# Shaping a minibinder against the antidote protein HigA

The target is a bacterial addiction module antidote protein of the HigA family.

Target sequence: MPTKRSPAHPGGILKRHYLEPLSLTISMVATALGVSRKTVSKIVNEHGDITPDMSLRLAKAFRTTPELWLNLQRNYDLWHASHDSHAWQRARIVMAHSTHGSAHSRSAWAF

Starting binder: SEEEIEEEKRELKKEIEEKLDELERKAKEKGREEMITAVEGYRALPNLTKEKSTVDLLYEPIQILDVNLNEINAQ

In silico complex, binder last:
Amino acid sequence: MPTKRSPAHPGGILKRHYLEPLSLTISMVATALGVSRKTVSKIVNEHGDITPDMSLRLAKAFRTTPELWLNLQRNYDLWHASHDSHAWQRARIVMAHSTHGSAHSRSAWAF
Amino acid sequence: SEEEIEEEKRELKKEIEEKLDELERKAKEKGREEMITAVEGYRALPNLTKEKSTVDLLYEPIQILDVNLNEINAQ
Repeated sequence: MPTKRSPAHPGGILKRHYLEPLSLTISMVATALGVSRKTVSKIVNEHGDITPDMSLRLAKAFRTTPELWLNLQRNYDLWHASHDSHAWQRARIVMAHSTHGSAHSRSAWAF
Repeated sequence: SEEEIEEEKRELKKEIEEKLDELERKAKEKGREEMITAVEGYRALPNLTKEKSTVDLLYEPIQILDVNLNEINAQ
């Protein structure tokens, strides 16, 4: 998959690959997940994020792994953060560099 | 062209099938029962291979499968 192609929002994937083929309404899904219709509506309309709690509910309801939903959300968020904003480019490297033959401080660990 | 679009669709559908088979094989090899269940569920969804899918829509199954393949390959 080309890196220039924007990933689909996980709510759109939920809608197109699970709800539509199974003819599920927002109300049916909200009942199955144990959440409000508003919560489901926001996700499938791509205005709500999939939280870790929601990923567990989706994995159980649709027999997926929870990591599917978390990673879809992470990839979507990272792609848009990197492409829709440039302020993060001002961040600088924190790691200290070694000096000649020195066993200096352990400040070289970064994170 | 319409011919180029249909060829791209055929190639994407082939890629989807290959990735799905690969994911199933690796999940079984590594004993990943939850992933085996996930592959079975995905195969059972109606309209998985819609003939009217656009090229853009066919990248979504690839996105799903790549997420799962990346996870299982990191294990």

All structures and outcomes here are a model's predictions, plausible but untested by experiment.

## The edges near target Arg5, Pro21 and Arg63

Round 1 makes Glu34→Ala/Asp56→Tyr/Leu57→Lys in the binder. Asp56 forms a salt bridge with target Arg5, while Glu34 and Leu57 graze target Thr65 and Arg16, respectively. Predicted binding is much weaker. None of the new residues keeps a steady contact, and the binder shifts, perhaps because the salt bridge helped position it.

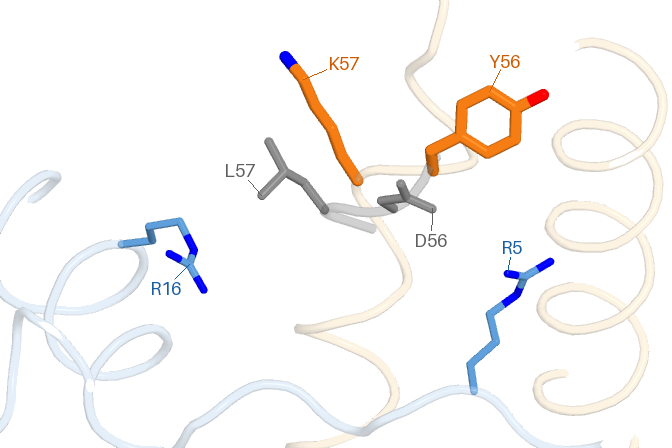
Asp56→Tyr/Leu57→Lys near target Arg5 and Arg16, with old side chains gray, new ones orange and target residues blue. Each close-up shows one of several predicted models, with close polar atoms joined by dashes; a bond that most other predictions lack is treated as absent in the text.

Round 2 tries Lys50→Phe/Gln63→Glu. Lys50 has no lasting contact; Gln63 lies against target Pro7, Ala8 and Leu72 and hydrogen-bonds to that alanine's backbone. Computed binding drops sharply. The model cannot place the binder reliably, so neither substitution can be singled out.

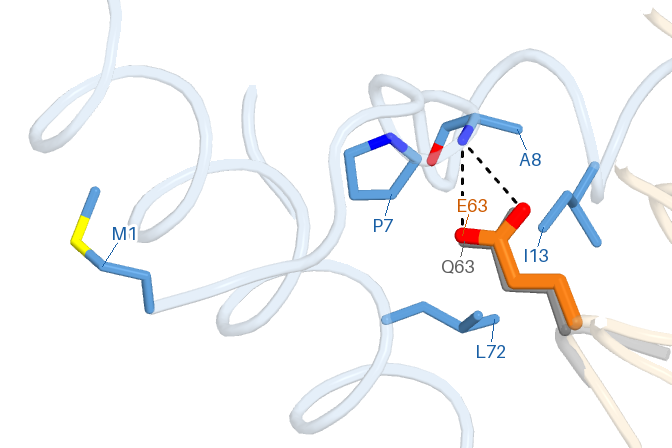
Gln63→Glu with target Met1, Pro7, Ala8, Ile13 and Leu72.

In round 3, Thr37→Asp/Pro46→Phe alters residues resting on target Arg63 and Pro21, respectively. By the model, this variant is far less likely to bind. No dependable pose emerges, leaving no contacts to explain why.

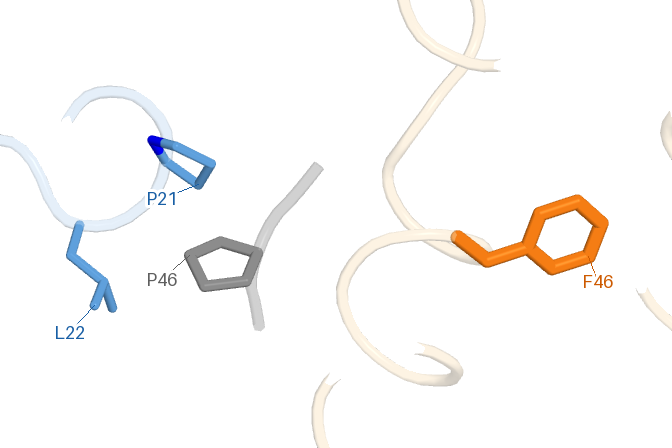
Pro46→Phe, laid onto the earlier pose, beside target Pro21 and Leu22.

## Target His17 and the Thr65 region

Round 4 brings Tyr59→Glu/Glu60→Met. Tyr59 leans on target Arg5, while Glu60 touches target Ala8, pairs with target Arg16 and hydrogen-bonds to target His17. The modelled interface deteriorates badly, with no convincing placement. Methionine cannot reproduce a carboxylate's polar interactions, though losing the aromatic ring may also matter.

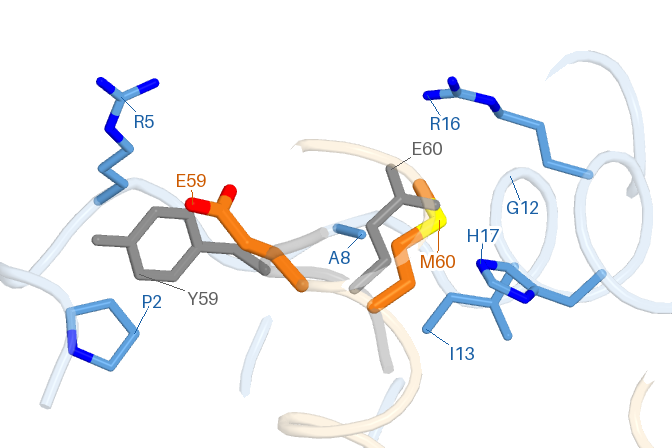
Tyr59→Glu/Glu60→Met around target Arg5, Ala8, Arg16 and His17.

Round 5 tests Glu40→Asp/Asp66→Tyr/Glu71→Ser. Of these, only Glu71 has a steady contact, against the like-charged target Glu67. Predicted binding weakens greatly. Ser71 merely brushes target Glu67 and Asn71, suggesting that reach here may count for more than relief of repulsion.

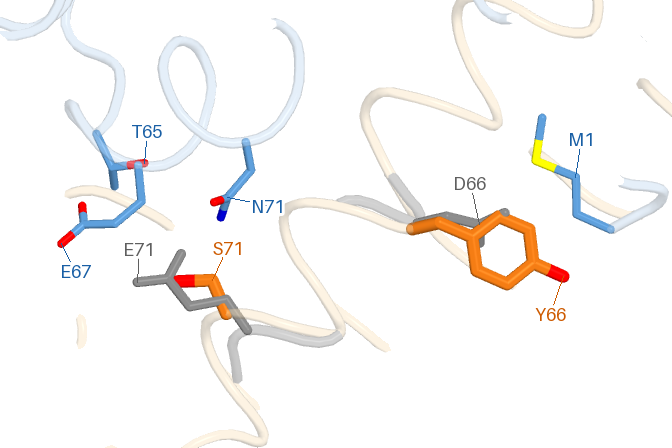
Asp66→Tyr/Glu71→Ser with target Met1, Thr65, Glu67 and Asn71.

Round 6 combines Tyr42→Met/Glu60→Gln/Glu71→Met, changing those same interface glutamates and a tyrosine that skims target His17 and Tyr18. Computed binding falls steeply. Met42 is out of contact, and Met71 still meets target Glu67. Gln60 keeps the hydrogen bond to target His17 but cannot form the salt bridge, a plausible cost.

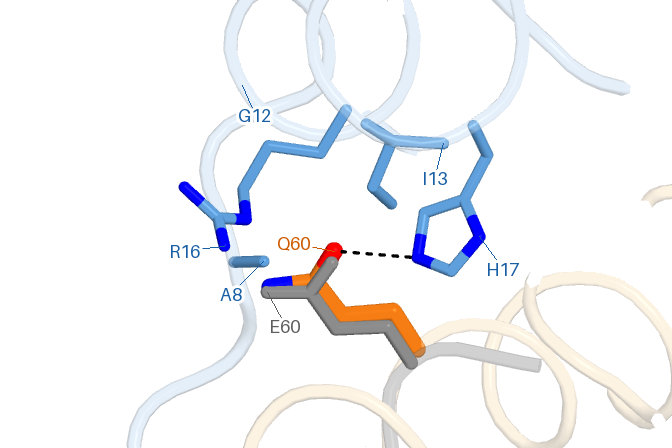
Glu60→Gln among target Ala8, Ile13, Arg16 and His17.

Round 7 is Glu34→Asp/Glu40→Tyr, where the only existing contact is Glu34's faint one with target Thr65. The model makes binding much less likely. Neither replacement engages the target, and the binder slides, losing contact at target Tyr18, Arg63 and Thr65. The local contacts do not explain that movement.

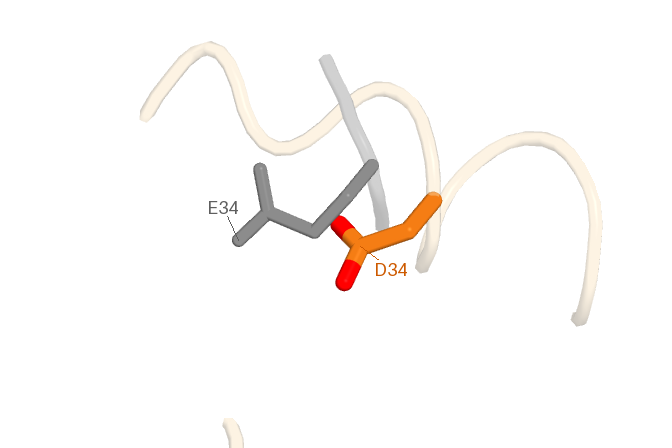
Glu34→Asp, with the old binder laid onto the new pose and no target residue near enough to draw.

Round 8, still on the starting design, makes Gln63→Glu/Asn68→Met. Gln63 holds the backbone of target Ala8, and Asn68 lightly touches target Thr65 and Leu68. The modelled interface improves, and this becomes the current lead. Glu63 keeps the backbone hydrogen bond, while Met68 just reaches target Leu68. Binder Glu34 now rests on target Thr65 and Glu71 hydrogen-bonds to it, so the gain may come from better seating there. Glu63 also appeared in round 2, so its accompanying substitution evidently matters.

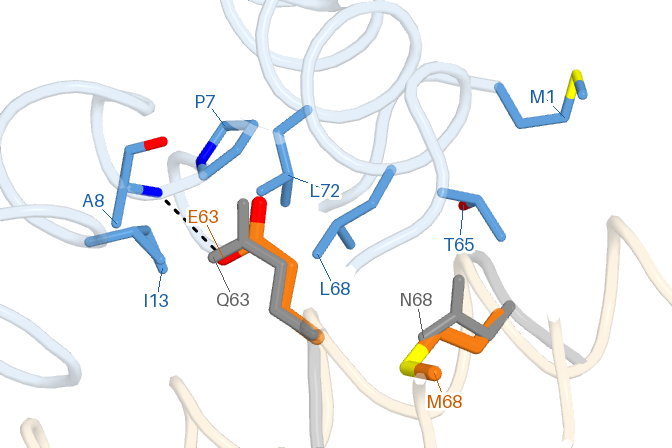
Gln63→Glu/Asn68→Met with target Pro7, Ala8, Thr65, Leu68 and Leu72.

Round 9 applies Glu34→Ser/Glu60→Gln/Glu71→Leu to the glutamates contacting target Thr65 and Arg16. Predicted binding is far weaker. Ser34 scarcely reaches the threonine, Leu71 cannot hydrogen-bond to it, and Gln60 again lacks the salt bridge. Any of these losses could contribute.

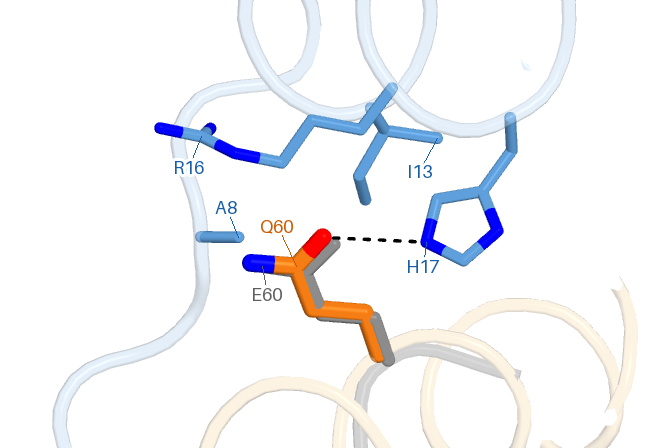
Glu60→Gln beside target Ala8, Ile13, Arg16 and His17.

## The binder's second and third helices around target His17

Round 10 introduces Val39→Ala/Pro61→Lys. Val39 makes no steady contact, and Pro61 sits against target His17. Computed binding goes up, and both substitutions join the current lead. Ala39 stays out of contact, Lys61 hydrogen-bonds to the histidine, and binder Leu57 settles onto target Arg16 and His17. Removing a proline may also relax the third helix, although the two substitutions' effects cannot be separated.

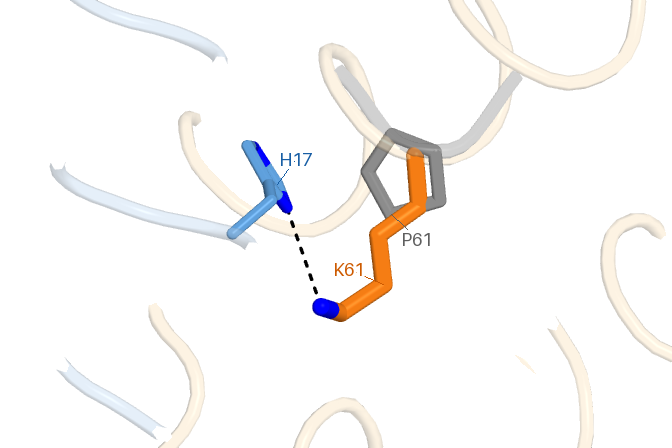
Pro61→Lys next to target His17.

Round 11 makes Asp56→Gly/Tyr59→Phe/Ile64→Lys. Asp56 and Tyr59 engage target Arg5, while Ile64 covers target Ile13 and His17. The modelled interface deteriorates severely, and the binder adopts a different pose. Phe59 retains the arginine contact, but the salt bridge is gone and Lys64 only grazes the histidine. A charge probably suits this hydrophobic spot poorly.

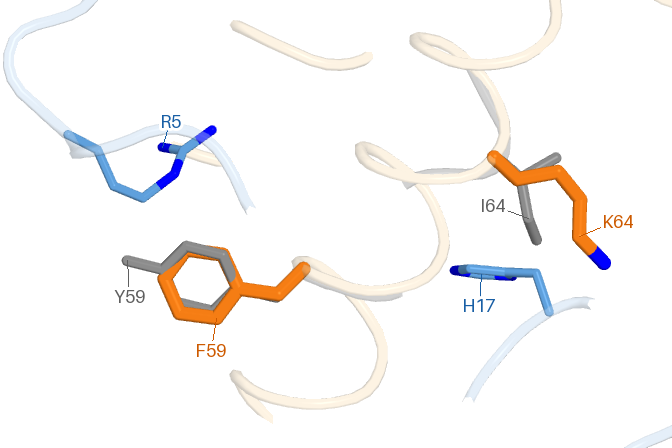
Tyr59→Phe/Ile64→Lys near target Arg5 and His17, with the old binder laid onto the new pose.

With Tyr42→Asn/Lys61→Glu, round 12 changes a light contact with target Tyr18 and the lysine bonded to target His17. Binding becomes far less likely, by the model. Asn42 loses touch, Glu61 hardly meets the histidine, and the binder shifts. Another acid beside binder Glu60 may be unfavorable.

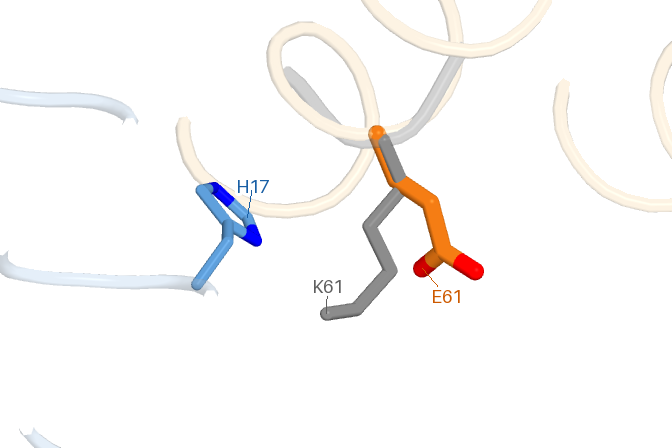
Lys61→Glu next to target His17.

Round 13 tries Pro46→Phe/Lys61→Phe, replacing that lysine and a proline lying on target Pro21 and Leu22. Predicted binding is essentially unchanged, so the current lead stays. Phe46 has no steady contact, and Phe61 rests on target His17. Binder Tyr42 now hydrogen-bonds to the histidine and Thr49 covers target Pro21, possibly offsetting the losses.

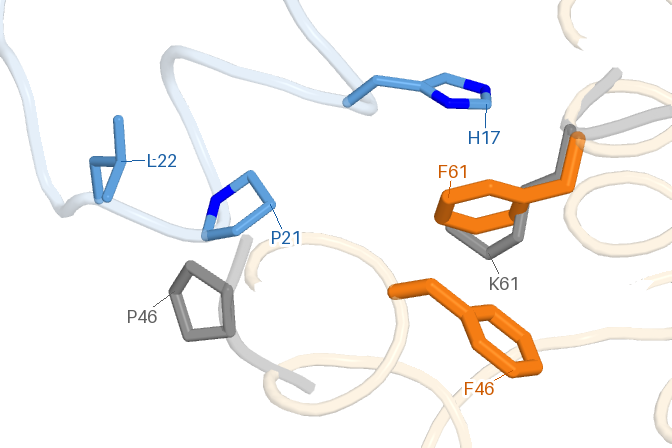
Pro46→Phe/Lys61→Phe with target His17, Pro21 and Leu22.

Round 14 tests Leu48→Met/Glu60→Asp. Leu48 has no stable contact, whereas Glu60 spans target Ala8, Ile13, Arg16 and His17. Computed binding goes down. Met48 adds no contact, and Asp60 preserves the salt bridge and hydrogen bond but loses target Ala8. Binder Leu57 and Lys61 also loosen their hold on the histidine, suggesting that length matters alongside charge.

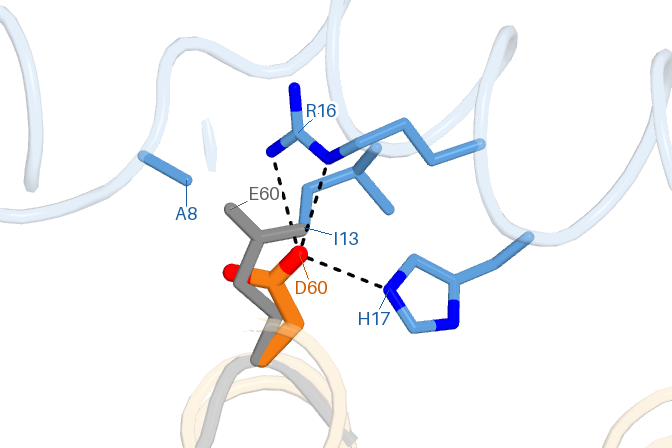
Glu60→Asp among target Ala8, Ile13, Arg16 and His17.

## The target's Thr64 loop and adjoining helix

In round 15, Glu34→Pro/Glu71→Leu replaces the acids that touch target Thr65 and lie near target Glu67. Predicted binding is much weaker. Pro34 has no steady contact, and Leu71 retains only the one with target Glu67. The lost hydrogen bond, or proline's strain on a helix, may outweigh any reduced repulsion.

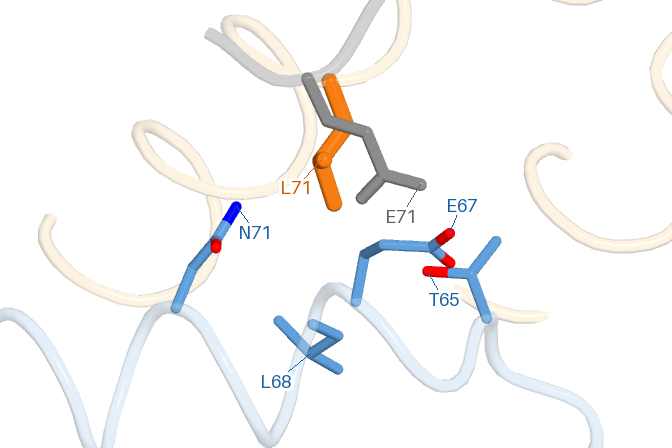
Glu71→Leu with target Thr65, Glu67, Leu68 and Asn71.

Round 16 makes Asp21→Ser/Ala38→Leu/Pro46→Leu. Asp21 has no lasting contact, Ala38 meets target Thr64, and Pro46 meets target Pro21 and Leu22. The model finds this design more likely to bind, and it becomes the current lead. Leu38 stays on the threonine, perhaps filling the space more fully, while Ser21 and Leu46 make no steady contact. Binder Thr49 and Met68 settle onto target Pro21 and Leu68, which may also help, although Lys61 loses its hydrogen bond.

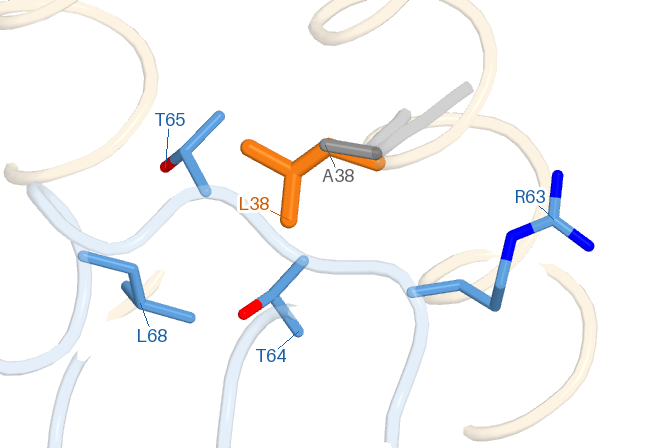
Ala38→Leu beside target Arg63, Thr64, Thr65 and Leu68.

Round 17 brings Glu8→Lys/Glu34→Gln/Leu57→Ala. Glu8 is off the interface, Glu34 touches target Thr65, and Leu57 lies across target Arg16 and His17. Computed binding holds about level, and the current lead is retained. Gln34 preserves its contact while Ala57 largely withdraws, so neither the charge at 34 nor the bulk at 57 seems essential.

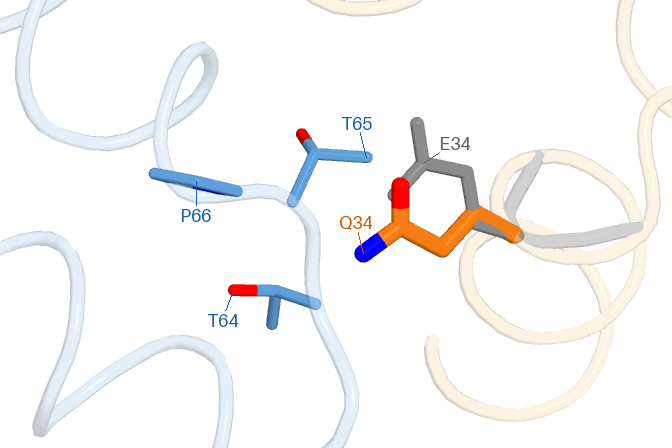
Glu34→Gln near target Thr64, Thr65 and Pro66.

Round 18 applies Leu38→Val/Glu60→Val to the leucine on target Thr64 and the glutamate linking target Arg16 and His17. The modelled interface deteriorates markedly. Val38 still meets the threonine, but Val60 touches only target Ile13, making the lost polar interactions the likelier cause.

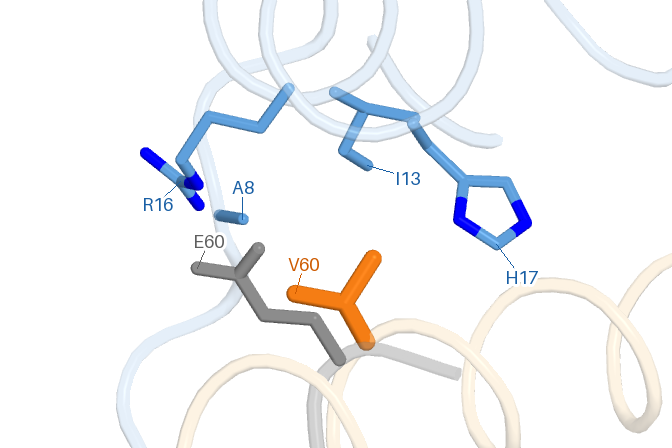
Glu60→Val among target Ala8, Ile13, Arg16 and His17.

Round 19 tries Glu63→Tyr/Val67→Phe. Glu63 engages target Pro7 and the backbone of target Ala8, and Val67 rests on target Leu68. Predicted binding weakens sharply. Both rings reach target Leu72 and Asn75, the backbone hydrogen bond disappears, and the second helix loses contacts along target Arg63 to Thr65. The added bulk probably displaces the binder.

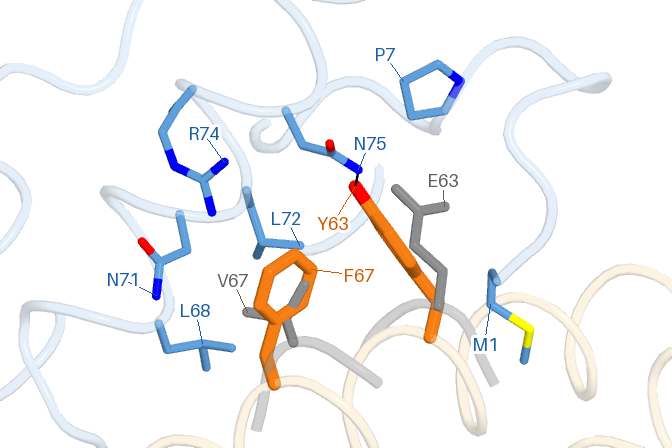
Glu63→Tyr/Val67→Phe with target Pro7, Leu68, Asn71, Leu72 and Asn75.

## The interface as a whole

The best design comes from round 16 and carries Asp21→Ser/Ala38→Leu/Val39→Ala/Pro46→Leu/Pro61→Lys/Gln63→Glu/Asn68→Met. Its predicted binding is far stronger than the starting design's, and its interface is modelled with confidence.

Final binder: SEEEIEEEKRELKKEIEEKLSELERKAKEKGREEMITLAEGYRALLNLTKEKSTVDLLYEKIEILDVMLNEINAQ

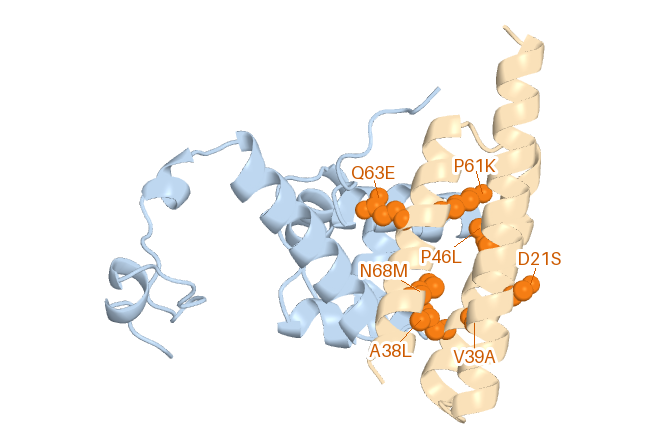
The final complex, with the target pale blue, the binder pale orange and side chains that differ from the start as orange spheres.

The predictions favor a third helix anchored by Glu60, whose charge and length suit target Arg16 and His17. Around it they favor hydrophobic Ile64 on target Ile13, glutamate or glutamine at 63 for the backbone of target Ala8, Tyr59 against target Arg5, and Val67 and Met68 on target Leu68. Binder position 61 appears to accept lysine or phenylalanine, and Glu71 seems worth keeping for its hydrogen bond to target Thr65 despite the nearby acid.

On the second helix, the favored arrangement puts glutamate or glutamine at 34, Thr37 and Leu38 along the target's Arg63 to Thr65 loop. Binder Leu45, Leu48 and Thr49 cover the largely nonpolar patch of target Tyr18, Pro21 and Leu22.

Because substitutions came in groups, these preferences remain inferences. The predictions argue against neutralizing or shortening binder Glu60, replacing Glu71 with a small or nonpolar residue, placing an acid at 61 or a charge at 64, and crowding 63 and 67 with aromatic rings.